A glutamate on a loop of the target, a bacterial thioesterase, meets several residues of the starting nanobody at once. Beside it, the target's strands offer leucines and a tyrosine for packing. All structures and binding outcomes here come from computation, not from measurement.

Target sequence: MFNSKVTIKSLNKLRNNMVGHVGIEFLEVSEGFIKASMPVDERTTQPFGLLHGGASVVLAETLCSVGALLHIDQEDQVAVGQEINANHIKSVKNGLVYGEAKAIHMGKKTHVWETRIVDEENQLICISRMTVAIITKKK

Starting nanobody: QVQLVESGGGLVRTGGSLRLSCAASGSIGEILLFKWYRQAPGLQREWIATIQSSGKVTYASSVEGRFTGSRENEETVYLYLNNLEPEDTAVYYCEVILAGSTGTYWGQGTQVTVSS

In silico complex, binder last:
């Protein structure tokens, strides 16, 4: 039940929060797939000027949470992060990084999404998996 | 379909300057990013600069301080190449990322040759 009415423009308007604070910009969305960029700069770097591993996790969390939200009945359900893990492969000191999240499983009560994050030369910098709980709202 | 045309390349001496341009045309949605790459003979493409829709530019360490990117308008960007060295000799390519598009789009490239 993918919400095909969502546009990149509308997703990018909802960034007056952590997503906007770290500079995440959505690039693409379709059934089971969502992509965004995040800058490597003073907002997202650790003290030595490399991309903070936690910033990569913020990108992955954002992609998986929004991806899940776009595949549920938002009037009756909410999507809540339950678990995320990440392996950091390569350091980055400038440019943007690009996360692509793909749905691995979209069940009635849980989603599992996998995010791959690459640098400007398409080299893998992080791989992440997230479990999203799908919770029915009370009337 | 998006079409990209890079231009402004040429032959210059060491220490010279050039201005490259990239113009996008066709049935264009919103362009979110313009990216500059270069490829020297026998090497893989090297990322040079990314220009965001806001006009903010980030650079590879190899060119920071010498190259300056700018956005002329929604479909056109420039790359100013200053203090060129023979190692900057390459074909320079533009890439765009469109809102909602699954693919990447590349131009044919423009040759920059720096003589000693």
């Amino acid at each position: 039940m993918f919400n095909s009415k969502v546009t990149i423009k509308s997703l990018n308007k909802l960034r007056n929060n952590m997503v906007g604070h770290v500079g995440i910009e959505f690039l693409e969305v379709s059934e089971g797939f969502i992509k965004a960029s995040m800058p490597v700069d003073e907002r997202t770097t650790q003290p030595f000027g490399l991309l903070h591993g936690g910033a990569s996790v913020v990108l992955a969390e954002t992609l998986c949470s929004v991806g899940a939200l776009l595949h549920i009945d938002q009037e009756d359900q909410v999507a809540v992060g339950q678990e995320i893990n990440a392996n950091h492969i390569k350091s980055v000191k400038n440019g943007l990084v690009y996360g692509e999240a793909k749905a691995i499983h979209m069940g009635k009560k849980t989603h599992v999404w996998e995010t791959r994050i690459v640098d400007e030369e398409n080299q893998l910098i992080c791989i992440s998996r997230m479990t999203v709980a799908i919770i029915t709202k009370k009337k | 379909q998006v079409q990209l045309v890079e231009s402004g390349g040429g032959l210059v001496r060491t220490g010279g300057s050039l201005r490259l341009s990239c113009a996008a045309s066709g049935s264009i949605g919103e362009i979110l990013l313009f990216k500059w790459y270069r490829q020297a003979p026998g090497l893989q493409r090297e990322w040079i600069a990314t220009i965001q829709s806001s006009g903010k530019v980030t650079y590879a360490s190899s060119v920071e301080g010498r190259f300056t990117g700018s956005r002329e308008n929604e479909e056109t960007v420039y790359l100013y190449l200053n203090n060129l060295e023979p190692e900057d000799t390459a074909v320079y390519y533009c890439e765009v990322i469109l809102a909602g598009s699954t693919g990447t789009y590349w131009g044919q490239g423009t040759q920059v040759t720096v003589s000693s």

That glutamate is target Glu120. Each candidate mutates the parent, meaning the best nanobody so far, and is compared with it.

## Position 32

What does Leu32Lys do in CDR1? It ranks far worse. The leucine rests against target Leu27, whereas the lysine variant cannot be placed reliably. A charge is probably unwelcome at this hydrophobic contact.

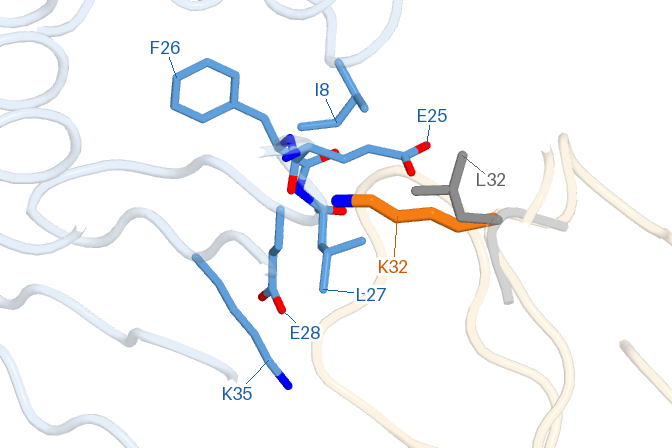
Leu32Lys is overlaid on the parent's pose, with the old side chain gray, the new one orange and target residues, including Ile8, Glu25 and Leu27, blue. These views use one predicted model apiece and draw its polar contacts as dashes; some don't hold up in repeat predictions, and the text doesn't count them.

## Position 101

How does Ser101Val fare in CDR3? Predicted affinity rises, and this candidate becomes the parent. Both side chains only graze target Glu28, but neighbouring binder Thr102 switches from packing against that glutamate to hydrogen bonding with it. The benefit may therefore be indirect.

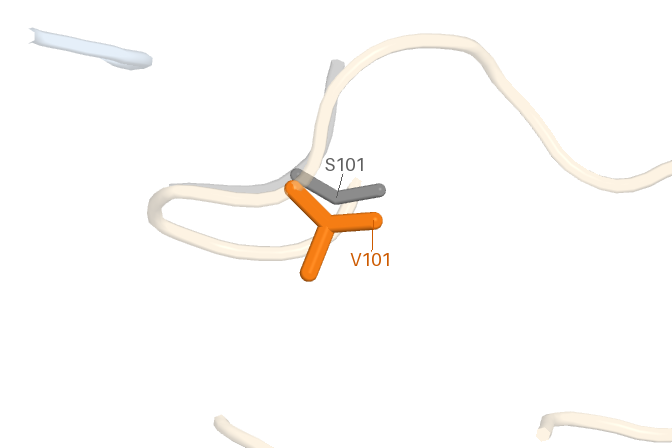
Ser101Val is shown with no target residue near enough to draw.

## Position 50

Does Thr50Ser in CDR2 matter? It scores far below the parent. Serine still touches target Leu96 and hydrogen bonds to Glu120. Elsewhere, binder Leu32 gains contact with target Ile8, but binder Trp47 loses some packing and Gly100 its backbone bond. Threonine's methyl group may help seat the wider interface.

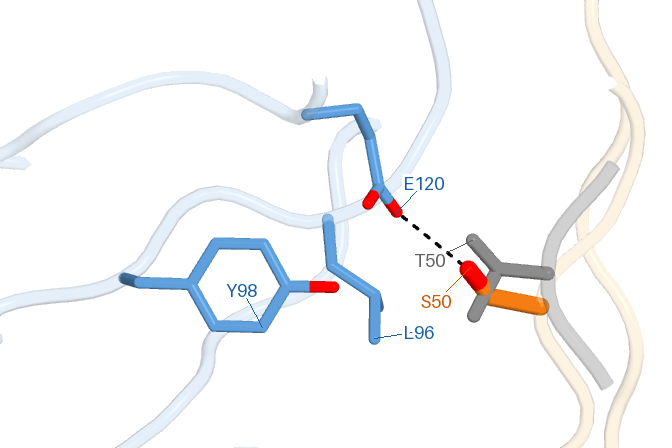
Thr50Ser appears beside target Leu96, Tyr98 and Glu120.

## Position 102

What follows from Thr102Val in CDR3? The candidate is predicted to bind more weakly. Valine has threonine's shape without its hydroxyl, and the hydrogen bond to target Glu28 gives way to a faint touch, which likely explains the drop.

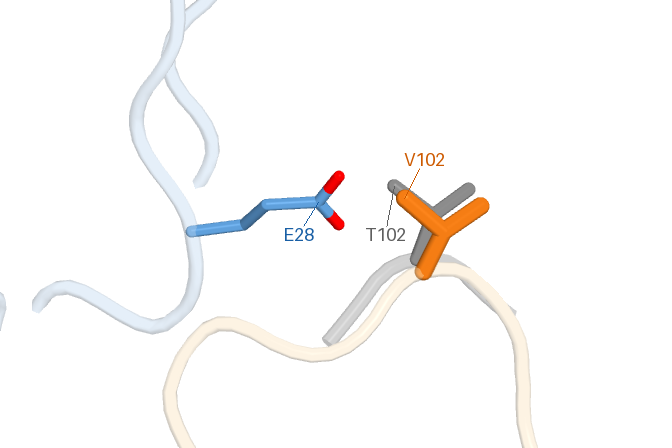
Thr102Val is drawn with target Glu28.

## Position 35

How does Lys35Trp in CDR1 compare? It is a far poorer predicted binder. Lysine hydrogen bonds to target Tyr98 and forms a salt bridge with Glu120. Tryptophan hydrogen bonds to both but has no charge to pair with the glutamate, a probable cost. Binder Gly100 also loses its backbone bond.

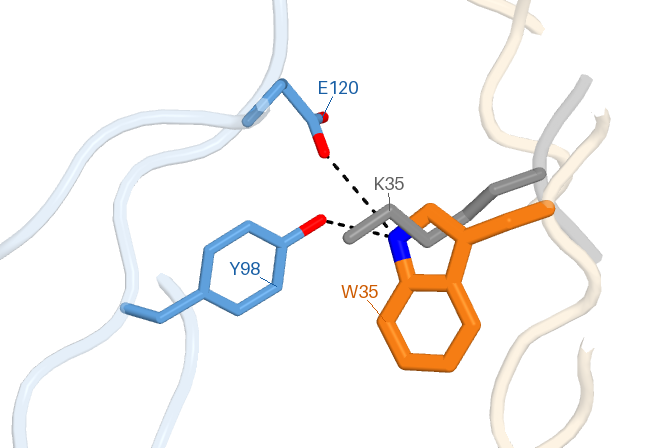
Lys35Trp sits beside target Tyr98 and Glu120.

## Position 100

What happens with Gly100Leu in CDR3? Predicted affinity falls steeply. Glycine's backbone hydrogen bonds to that of target Leu27, while leucine yields no dependable binding geometry. The loop may need glycine's small size or backbone freedom.

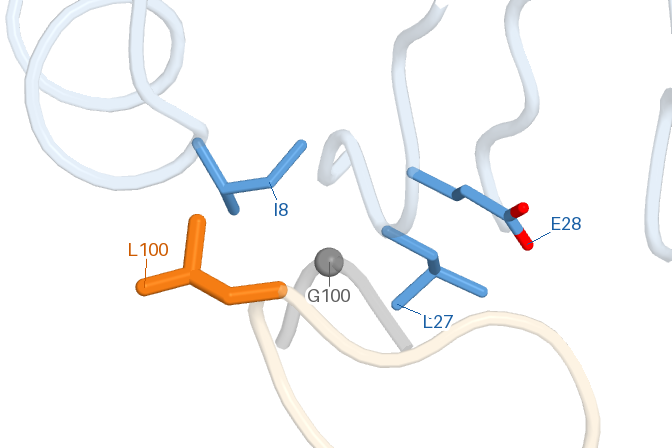
Gly100Leu is shown with target Ile8, Leu27 and Glu28.

## Position 35 again

And Lys35His? It ranks far worse, and where it would sit on the target is uncertain. Histidine is shorter than lysine and mostly neutral, so, like tryptophan, it probably cannot replace the salt bridge to target Glu120.

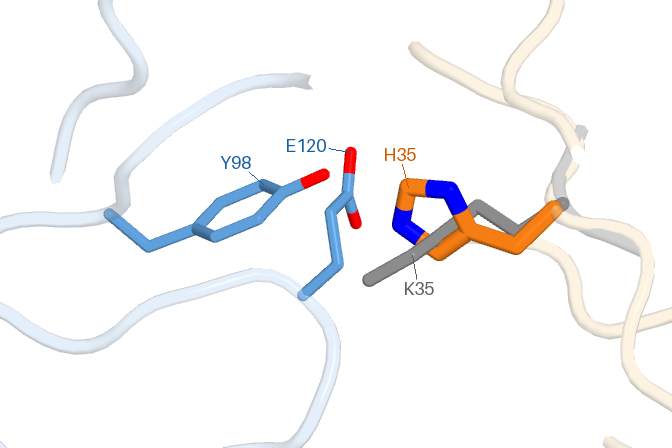
Lys35His is overlaid on the parent's pose near target Tyr98 and Glu120.

## Position 52

Where does Gln52Thr in CDR2 land? It scores below the parent. Packing against target Leu96 remains, and binder Leu32 and Ser53 pick up target Glu25. However, binder Tyr37 and Trp47 lose their hydrogen bonds to target Glu120 and Glu121, apparently the greater cost.

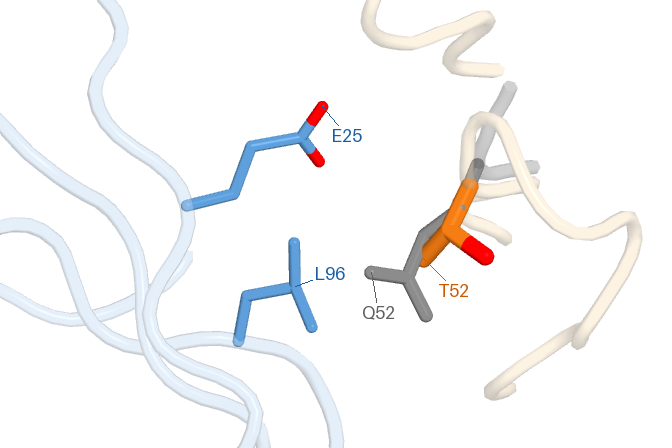
Gln52Thr appears with target Glu25 and Leu96.

## Position 58

What is the effect of Thr58Val in CDR2? Predicted affinity falls. Valine still lies against target Gly95 but cannot make threonine's hydrogen bond to its backbone. It seems to give up a polar contact for nothing in return.

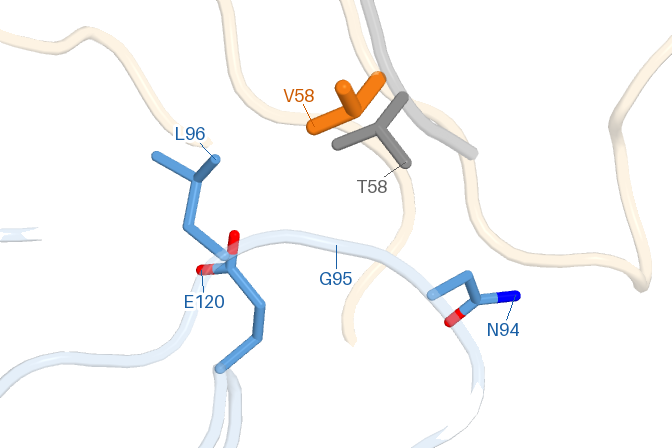
Thr58Val is drawn among target Asn94, Gly95, Leu96 and Glu120.

## Position 102 again

How does Thr102Tyr do? It ranks worse. Tyrosine packs against target Glu28 and hydrogen bonds to it through the binder's backbone. Together with the valine result, this suggests that a small side chain with a hydroxyl suits the glutamate better.

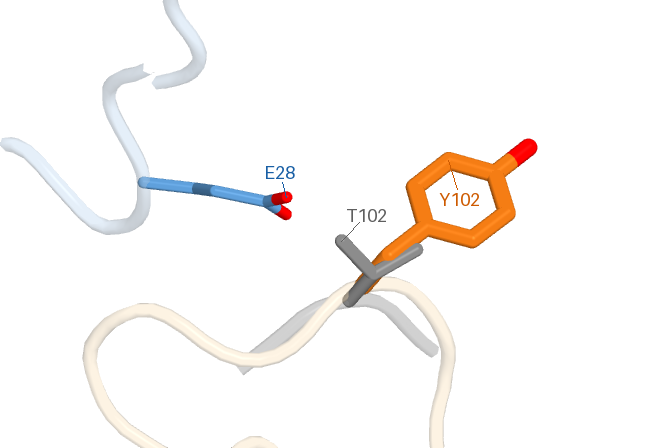
Tyr102, from Thr102Tyr, lies next to target Glu28.

## Position 59

What comes of Tyr59Asp in CDR2? It is predicted to bind much more weakly. Its backbone bond to target Asn94 survives, but binder Thr58 and Ser61 lose their hydrogen bonds to target Gly95 and Asn94. The tyrosine ring may brace this stretch of the nanobody.

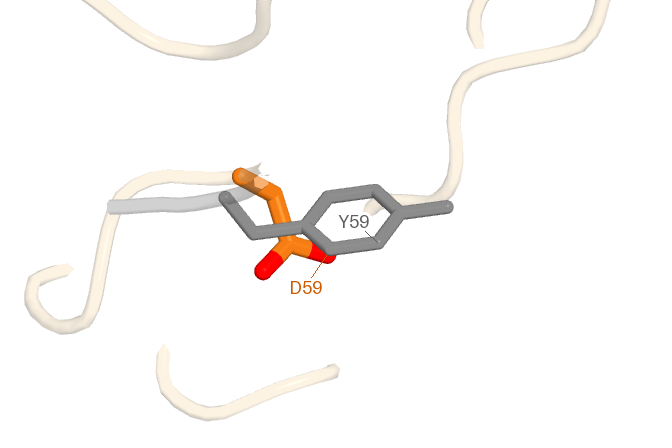
Tyr59Asp is shown with no target residue within drawing range.

## Position 58 again

What about Thr58Tyr? It scores above the parent and takes its place. Tyrosine gives up the bond to target Gly95, as valine does, but spreads over target Pro39, Asp41, Gly95 and Leu96 and hydrogen bonds to Asp41 and Arg43. A broad ring with a polar tip plausibly more than repays the loss.

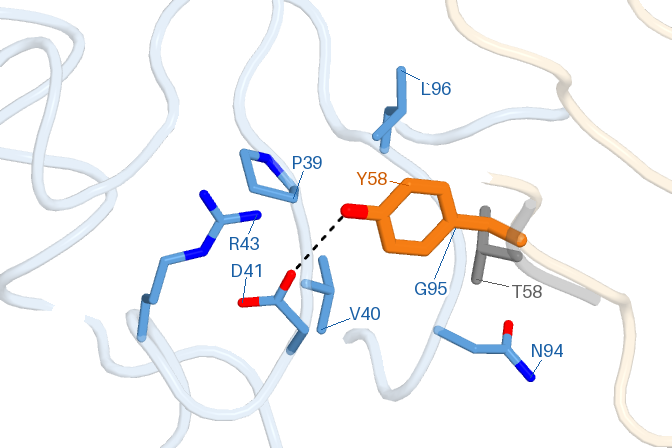
Thr58Tyr appears with target Pro39, Asp41, Arg43, Gly95 and Leu96.

## Position 33

Does Leu33Ile in CDR1 make a difference? It ranks about level, so the parent stays. Packing shifts from target Leu96 and Tyr98 to Leu27, seemingly an even exchange of hydrophobic contacts.

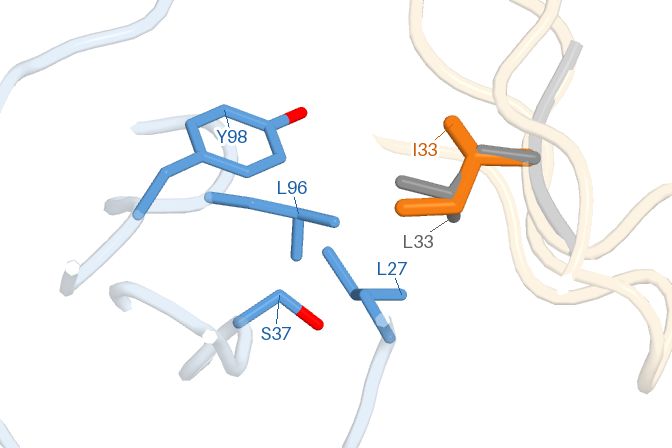
Leu33Ile is drawn with target Leu27, Ser37, Leu96 and Tyr98.

## Position 56

How does Lys56Arg fare in CDR2? Predicted affinity is essentially unchanged, and the parent is retained. Arginine keeps the salt bridge to target Asp41 and adds one to Glu42. Like lysine, it lies near the positive target Arg43. The contacts do not explain why the added bridge brings no gain.

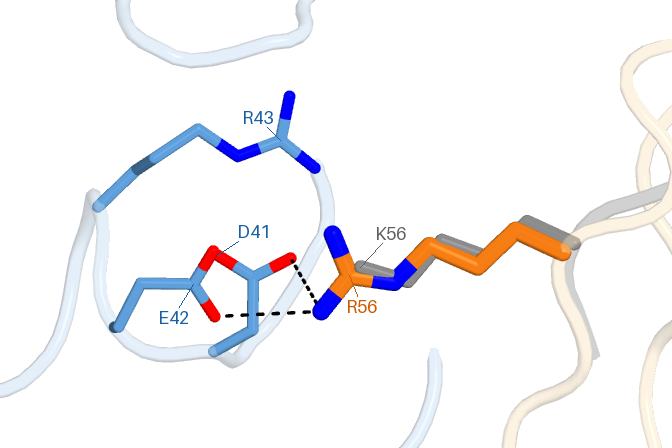
Lys56Arg sits near target Asp41, Glu42 and Arg43.

## Positions 33, 52 and 56

What do Leu33Ile, Gln52Arg and Lys56Arg do together? The candidate is predicted to bind more tightly, and all three are kept. In the parent, Gln52 only brushes target Glu25 and Leu96. Arginine there packs against Leu96 and hydrogen bonds to target Ser37 and the Gly23 backbone, despite the like charge of target Arg43 nearby.

Binder Ile33 again meets target Leu27, and binder Arg56 bridges to target Asp41 and Glu42. Those mutations are neutral singly, but Gln52Arg is never tried alone, so the gain belongs to the combination.

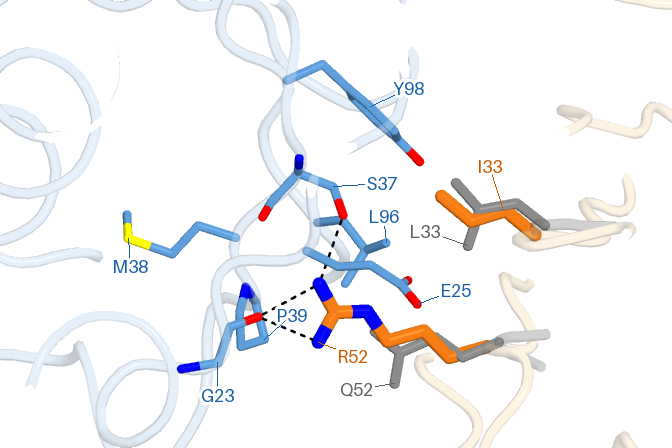
Gln52Arg and Leu33Ile are shown with target Gly23, Glu25, Ser37, Leu96 and Tyr98.

## What the target wants

Which design is best overall? It is this last candidate, carrying Leu33Ile, Gln52Arg, Lys56Arg, Thr58Tyr and Ser101Val. It ranks far better than the start, and its interface is modelled with confidence.

Final nanobody: QVQLVESGGGLVRTGGSLRLSCAASGSIGEILIFKWYRQAPGLQREWIATIRSSGRVYYASSVEGRFTGSRENEETVYLYLNNLEPEDTAVYYCEVILAGVTGTYWGQGTQVTVSS

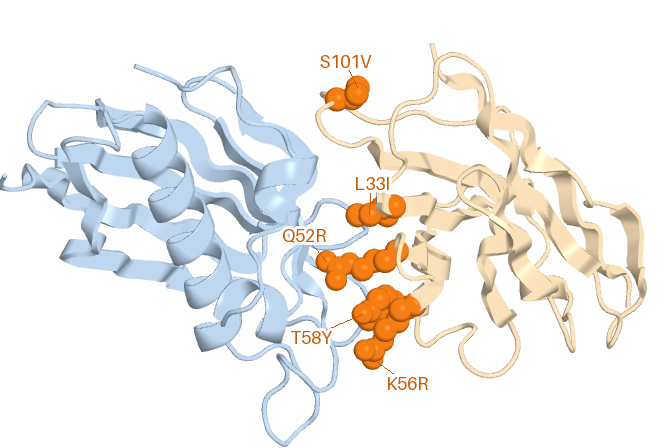
The final complex shows the target in pale blue, the binder in pale orange and the mutated side chains as orange spheres.

What do the predictions favor? At target Glu120, they favor the binder's positive Lys35 and branched, polar Thr50, supported by framework Tyr37 and Trp47. Around target Leu27, they favor hydrophobic binder residues at 32, 33 and 97 and glycine at 100, followed by valine at 101 and a threonine at 102 that bonds to target Glu28. Toward target Asp41, they favor tyrosine at binder position 58, with arginines at 52 and 56 in combination with Ile33.

They argue against putting lysine at binder position 32, removing the charge at 35, enlarging Gly100 or replacing Tyr59 with aspartate. Even conservative swaps at binder Thr50 and Thr102 lower predicted affinity.